# Side-chain edits in a minibinder against ribosomal protein eS24

The target was small ribosomal subunit protein eS24 from the TACK group.

Target sequence: MQVKIESTKDNPLLKRKEVEFTIIQGPKDKTPQRLEVKKALAIEMQVSDDVVMVKRLQTKTGTNIAKGIANVYQSVAQAKIVEPEYICKRNSTPEKAKEEATA

Starting binder sequence: SELEEVVDVLREHYDYIREEPGADRERLYLLMRELVRYMSRRDAEEIVRRLEERGAPELAEMFRRVMEQQ

In silico complex, binder last:
Amino acid sequence: MQVKIESTKDNPLLKRKEVEFTIIQGPKDKTPQRLEVKKALAIEMQVSDDVVMVKRLQTKTGTNIAKGIANVYQSVAQAKIVEPEYICKRNSTPEKAKEEATA
Amino acid sequence: SELEEVVDVLREHYDYIREEPGADRERLYLLMRELVRYMSRRDAEEIVRRLEERGAPELAEMFRRVMEQQ
């Protein structure tokens, strides 16, 4: 998959970057999964995937293009303060979510 | 704007609490305390005004109370 950053806006009050992005895939690739997108965005922006929260991901019908919105925080702690719990859980790896549930 | 994003985040938390019984209101207060810490009084008052305009008076009152506690 190929990731394109369409725009980035800083929000110093929330201590995050607000990112619009596009995913371009090959003609026979599967719909991108949220966690795959999270990792790809982290690589593109040269940050840890732990500070990247994908808010929206939507594929355009009849295309190999998906578009979305993500927030990139200064720290994991800041992301957990600002994002509602359900967003944090949807952006967690299965192992991290299991670890927090059993602790 | 930065302020519009703050209003949106506060609304998102508030809507989540109303839709999911047992959601932690304390997370919302924690967020409000963090914001008030770093926000000018003028910006904080503007947040309250925008929340009232968008039909969220309970949320505006919660934010106002945090402003008073400092």

All structures and effects on binding described here were computed, and none was measured in an experiment.

## Helix 1 and the edges of the interface

The first variant combined binder edits E2L and E34L, and it was predicted to bind worse than the starting design. In helix 1, E2 had hydrogen bonded through its backbone to target N11. Leucine lost that bond, although it lay against target N11, P12 and L13. In helix 2, E34 had only grazed target I81, and L34 did little more, brushing target Q78 and I81. The added hydrophobic surface may have been poorly buried, but neither edit could be blamed separately.

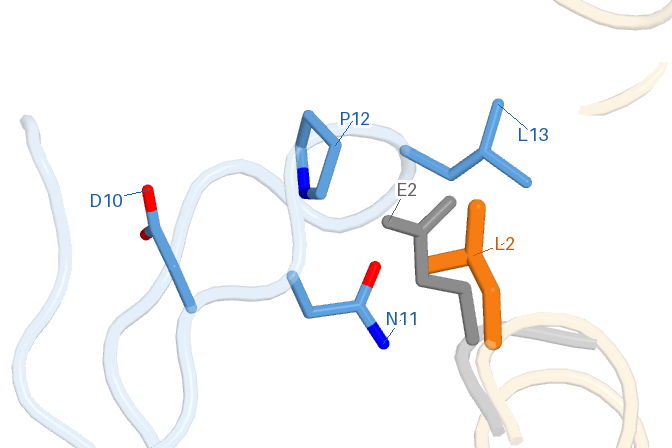
Binder edit E2L, with the old side chain in gray, the new one in orange, and target D10, N11, P12 and L13 in blue. Only one of the repeated predictions is pictured each time, with dashes for its possible hydrogen bonds; only those that persist from model to model count as bonds in the text.

With V9D and H13Y together, predicted binding was weaker. Binder V9 had rested on target V82, while binder H13 had hydrogen bonded to the backbone of that same valine and leaned on target P84. The variant could not be placed reliably on the target, so there were no new contacts to interpret.

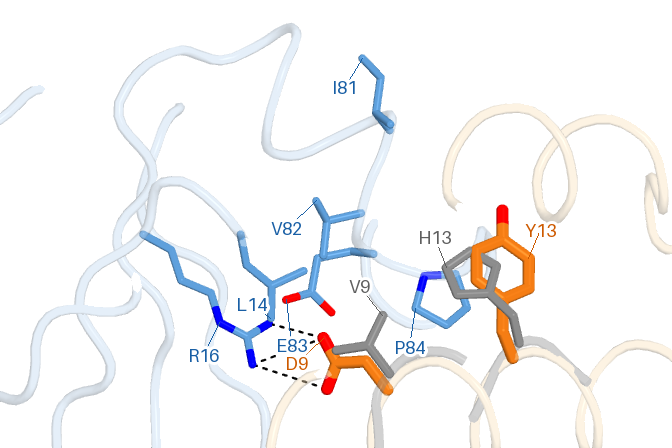
Binder edits V9D and H13Y, shown with target L14, R16 and I81 through P84.

V9D alone also lowered predicted affinity. The aspartate traded the contact with target V82 for a salt bridge to target R16. Elsewhere, binder L30 reached target I81 and binder E34 paired with target K15. These gains apparently did not cover the cost of putting a charge beside a hydrophobic patch, where a carboxylate has to give up some of its water.

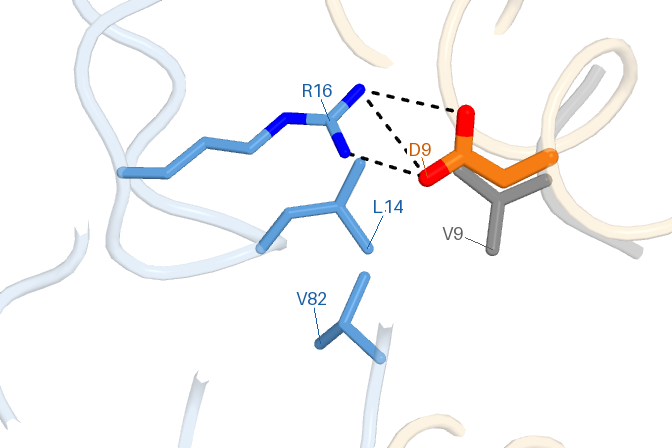
Binder edit V9D among target L14, R16 and V82.

E12D, farther along helix 1, left predicted binding about the same. The glutamate had formed a salt bridge with target K55 and touched target P84, but it also sat near the like charge of target E83. The shorter aspartate instead lay against target Y86 and hydrogen bonded to it. This looked like an even trade, and the starting design remained the parent sequence.

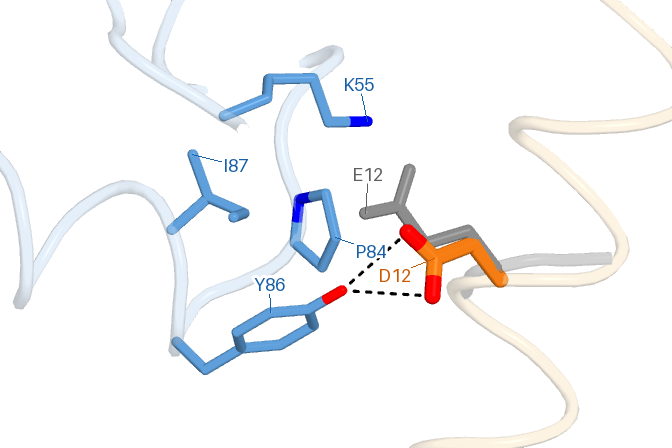
Binder edit E12D with target K55, P84, Y86 and I87.

## Helix 2 opposite target I81

The L30V variant was predicted to bind better. Binder L30 had made no consistent contact with the target, whereas valine settled against target I81, and the neighboring binder L31 reached I81 too. A shorter side chain thus made more contact, perhaps because its compact shape let helix 2 sit more snugly. L30V was carried forward into the parent sequence.

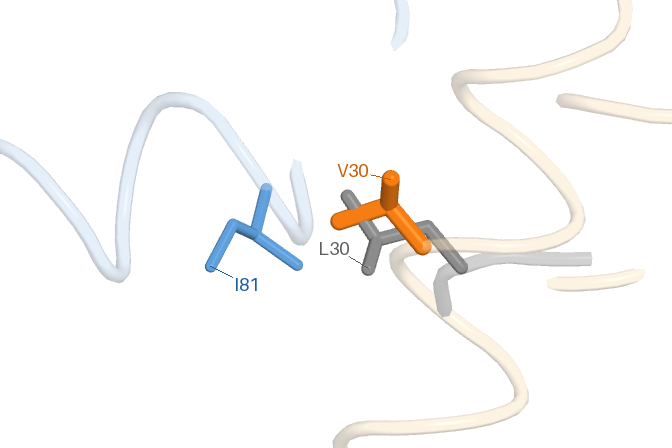
Binder edit L30V beside target I81.

Adding E34Y gave a variant that outperformed the new parent sequence in silico. In that parent, binder E34 had formed a salt bridge with target K15. Tyrosine gave this up, lay against target Q78 and I81, and hydrogen bonded to both Q78 and the backbone of target L13. Binder E2 also gained a hydrogen bond to that backbone and binder L35 met target L13, while E2 let go of target P12 and binder L31 of target I81.

Tyrosine probably suited this spot because its ring could cover nonpolar surface while its hydroxyl reached polar partners, which the leucine tried earlier could not offer. The parent sequence now carried L30V and E34Y.

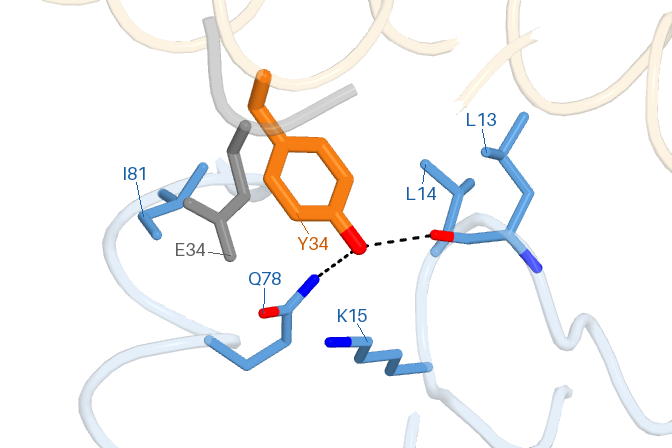
Binder edit E34Y with target L13, L14, K15, Q78 and I81.

## Around target L13 and the V82 to Y86 stretch

E2A was predicted to be harmless, with no real gain either. Alanine lost the glutamate's hydrogen bond and packing at target L13 and only skimmed target N11, and binder L35 slipped off L13 as well. The contacts near the binder's N terminus therefore seemed to be worth little, as is common for exposed hydrogen bonds that compete with water. The edit was not kept.

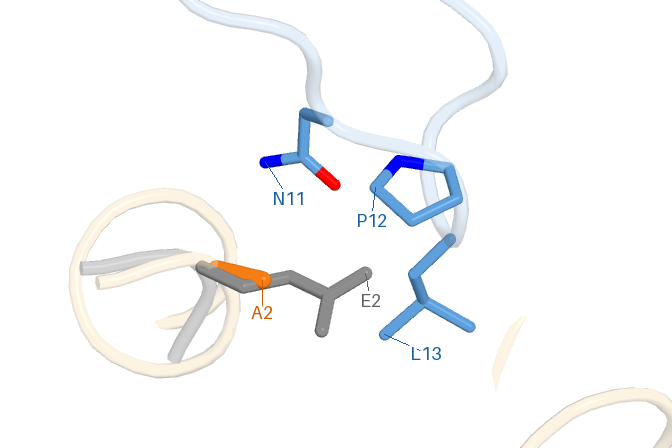
Binder edit E2A near target N11, P12 and L13.

Predicted affinity was far lower with H13F. Phenylalanine lay against target E83 and P84, but it had no polar group to replace the histidine's hydrogen bond to the backbone of target V82. New contacts from binder E12 to target P84 and Y86, and from binder L31 to target I81, did not compensate. The likely lesson was that this particular hydrogen bond mattered more than extra packing.

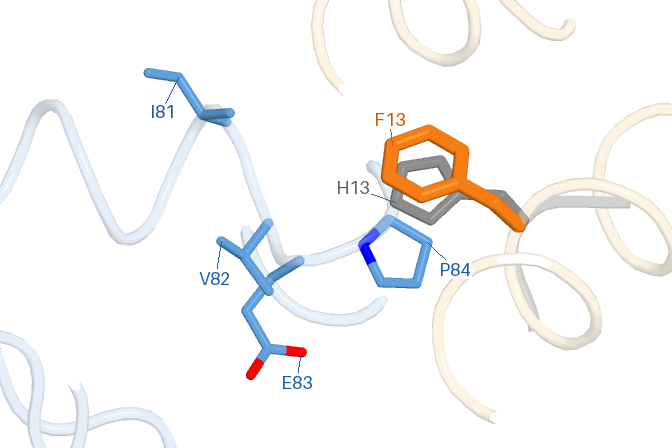
Binder edit H13F alongside target I81, V82, E83 and P84.

L31M, in helix 2, was predicted to be very harmful. Leucine had rested on target V82, and methionine kept that contact and added target I81, so the contacts did not explain the loss. One possibility was that branched leucine fitted the space in a way that the more flexible, unbranched methionine could not.

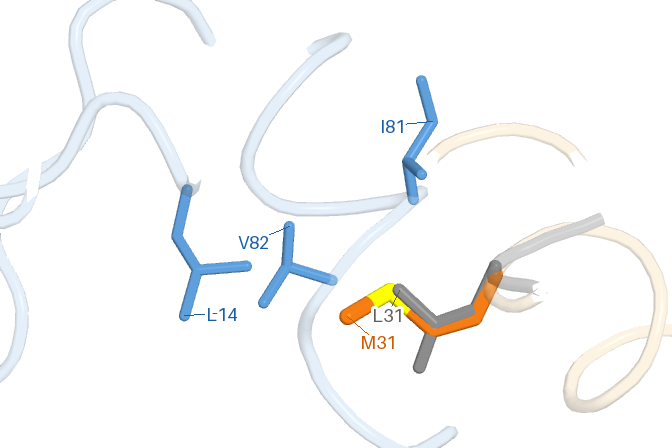
Binder edit L31M with target L14, I81 and V82.

A variant carrying V9Y and M39Y underperformed the parent sequence in silico by a wide margin. Binder V9 had contacted target V82, and M39, in a binder loop, had contacted target L13. With both tyrosines present, no trustworthy arrangement of the complex emerged. A large ring at position 9 might have crowded the interface, but its effect could not be separated from that of M39Y.

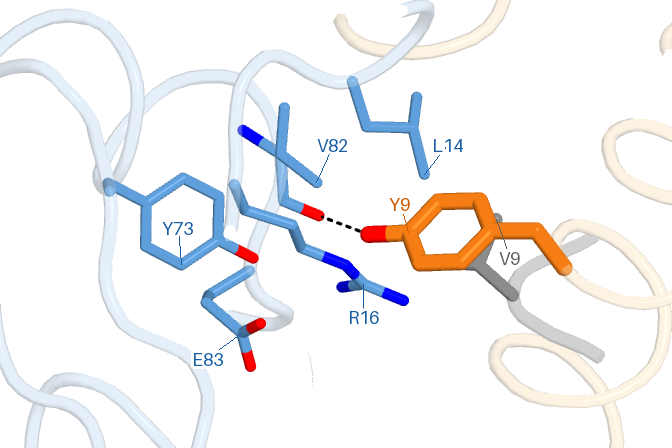
Binder edit V9Y, shown with target L14, R16, Y73, V82 and E83.

E2T made essentially no difference to predicted binding. Threonine stayed against target L13 without the glutamate's hydrogen bond to its backbone, and binder V6 lost touch with target L14. As with alanine, the result suggested that this bond was dispensable. The parent sequence retained E2.

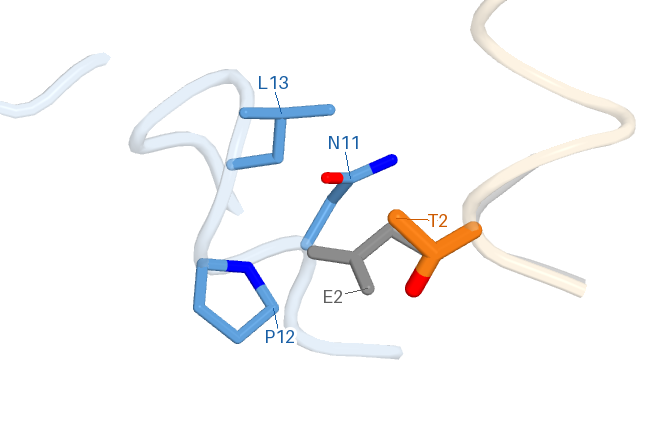
Binder edit E2T next to target N11, P12 and L13.

When Y16N was paired with M39K, predicted binding became much weaker. Binder Y16 had spread across target E85 and Y86, whereas the smaller asparagine reached only Y86. Lysine at binder position 39 still touched target L13, as methionine had, but brought a charge toward that hydrophobic side chain. The loss of the aromatic ring, the new charge or both could have been responsible.

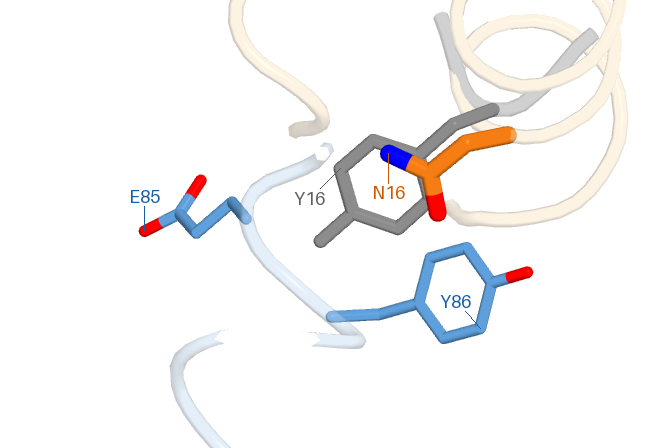
Binder edit Y16N beside target E85 and Y86.

The H13N variant was predicted to bind worse. Asparagine kept the contact with target P84 but did not make the hydrogen bond to the backbone of target V82, despite having a donor of its own. Binder E12 shifted from near target E83 onto P84, and binder V6 lost target L14. Taken with H13F, this suggested that neither a ring nor polarity was enough, and that histidine held its donor at a suitable distance and angle.

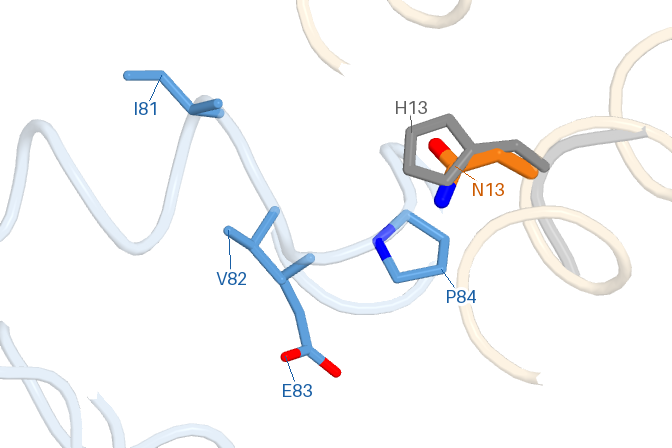
Binder edit H13N with target I81, V82, E83 and P84.

Predicted affinity was about unchanged by M39I, which was not carried forward. Isoleucine made only glancing contact with target L13, where methionine had sat more fully. Binder L35 also left L13 and binder E2 lost its hydrogen bond there, but binder L3 moved in against it. Several binder side chains seemed able to share the job of covering this target leucine.

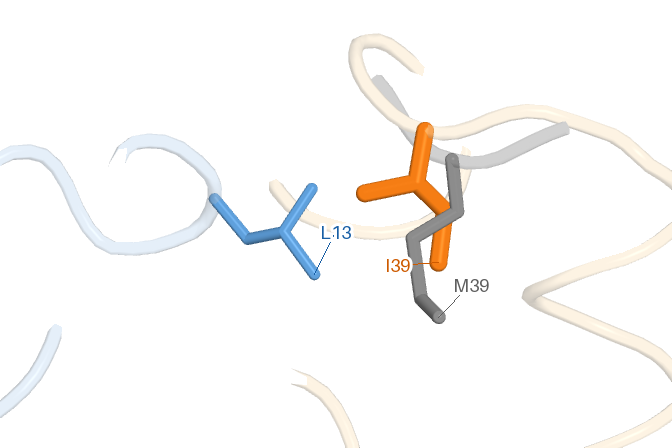
Binder edit M39I near target L13.

With L35F, the binder was predicted to bind far worse. The helix 2 leucine had lain against target L13, whereas phenylalanine met target L14 instead. Binder V6 then lost target L14 and binder M39 lost target L13. Gains from binder E12 to target P84 and from binder L31 to target I81 did not make up for this. The bulkier ring plausibly displaced its neighbors from the target loop.

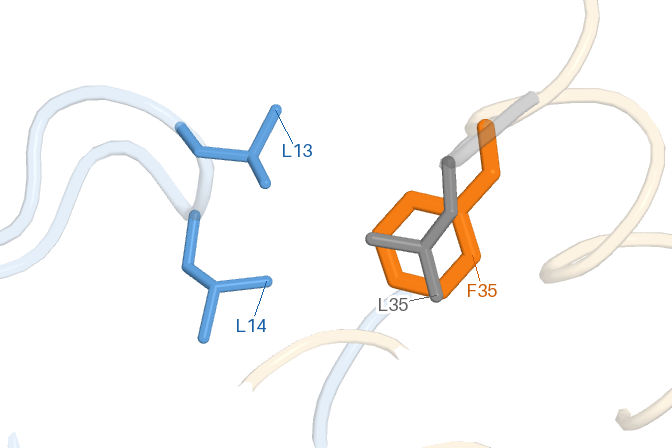
Binder edit L35F with target L13 and L14.

## Helix 1 opposite target L14 and V82

Together, D8I and V9A were predicted to be helpful. Binder position 8 had no lasting contact with the target as either aspartate or isoleucine. Alanine at position 9 touched target V82 more lightly than valine had, while binder H13 gained a contact with target E83. A smaller residue may have let helix 1 settle closer, or the helix may have been stabilized, since both new residues generally favor helices more than those they replaced. Neither edit was tested alone, so the credit belonged to the pair, and both entered the parent sequence.

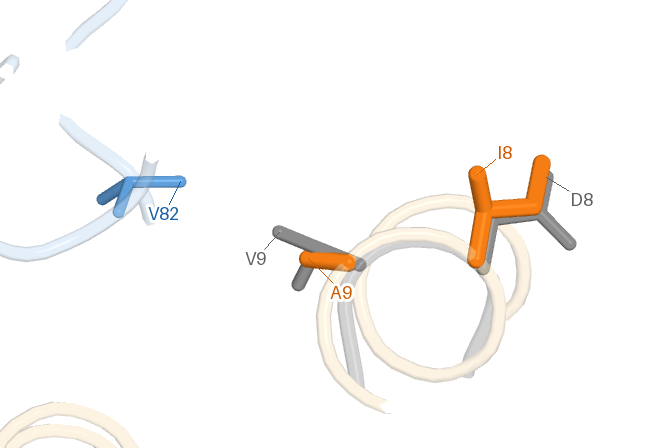
Binder edits D8I and V9A, shown with target V82.

On that background, V6A performed about as well as the parent sequence in silico. By then binder V6 only brushed target L13 and L14, and alanine did the same, so there was probably little to lose. Binder E2 gained a contact with target P12, while binder L31 lost its contact with target V82. The edit was not retained.

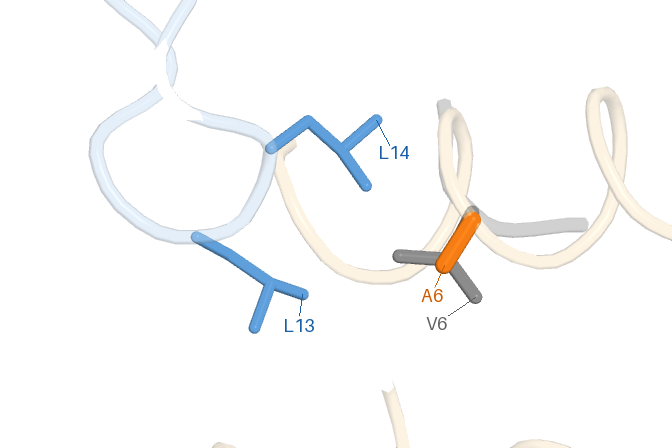
Binder edit V6A beside target L13 and L14.

## The whole interface

The best design overall carried D8I, V9A, L30V and E34Y. It was predicted to bind far better than the starting design, and its interface was modelled with confidence.

Final binder sequence: SELEEVVIALREHYDYIREEPGADRERLYVLMRYLVRYMSRRDAEEIVRRLEERGAPELAEMFRRVMEQQ

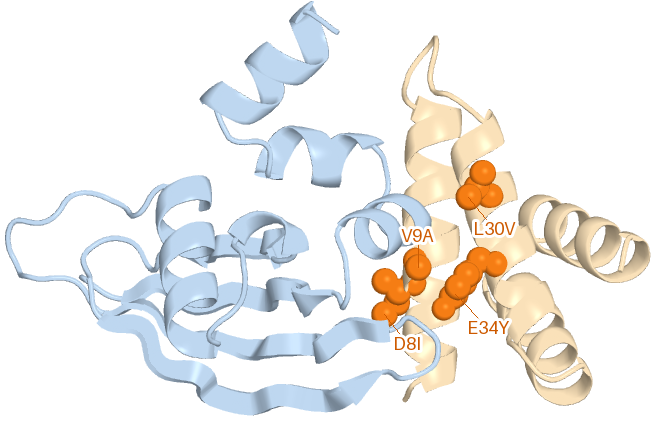
The whole final complex, with the target in pale blue, the binder in pale orange, and the side chains changed by D8I, V9A, L30V and E34Y as orange spheres.

The predictions favored a binder that covered target L13, I81 and V82 with closely fitting nonpolar side chains and hydrogen bonded to the backbone around them. On helix 2, that meant a compact valine at position 30, leucines at 31 and 35, and a tyrosine at 34 spanning from the target L13 backbone to target Q78 and I81. On helix 1, they favored histidine at 13 for the target V82 backbone, and a small nonpolar residue at 9, with alanine doing best in the company of isoleucine at 8.

Binder Y16 lay across target E85 and Y86, binder R27 hydrogen bonded to the backbone of target K80 and E83, and binder E5 paired with target R16. None of these was edited alone, so their individual worth remained open. Binder positions 2, 6, 12 and 39 tolerated the single edits tried there.

The predictions argued against a negative charge at binder position 9, replacing the histidine at 13, methionine at 31 and a bulky ring at 35. They also disfavored the pairs E2L with E34L, V9Y with M39Y, and Y16N with M39K. Across these variants, predicted binding appeared to depend more on side-chain fit and well-placed hydrogen bonds than on added bulk or salt bridges.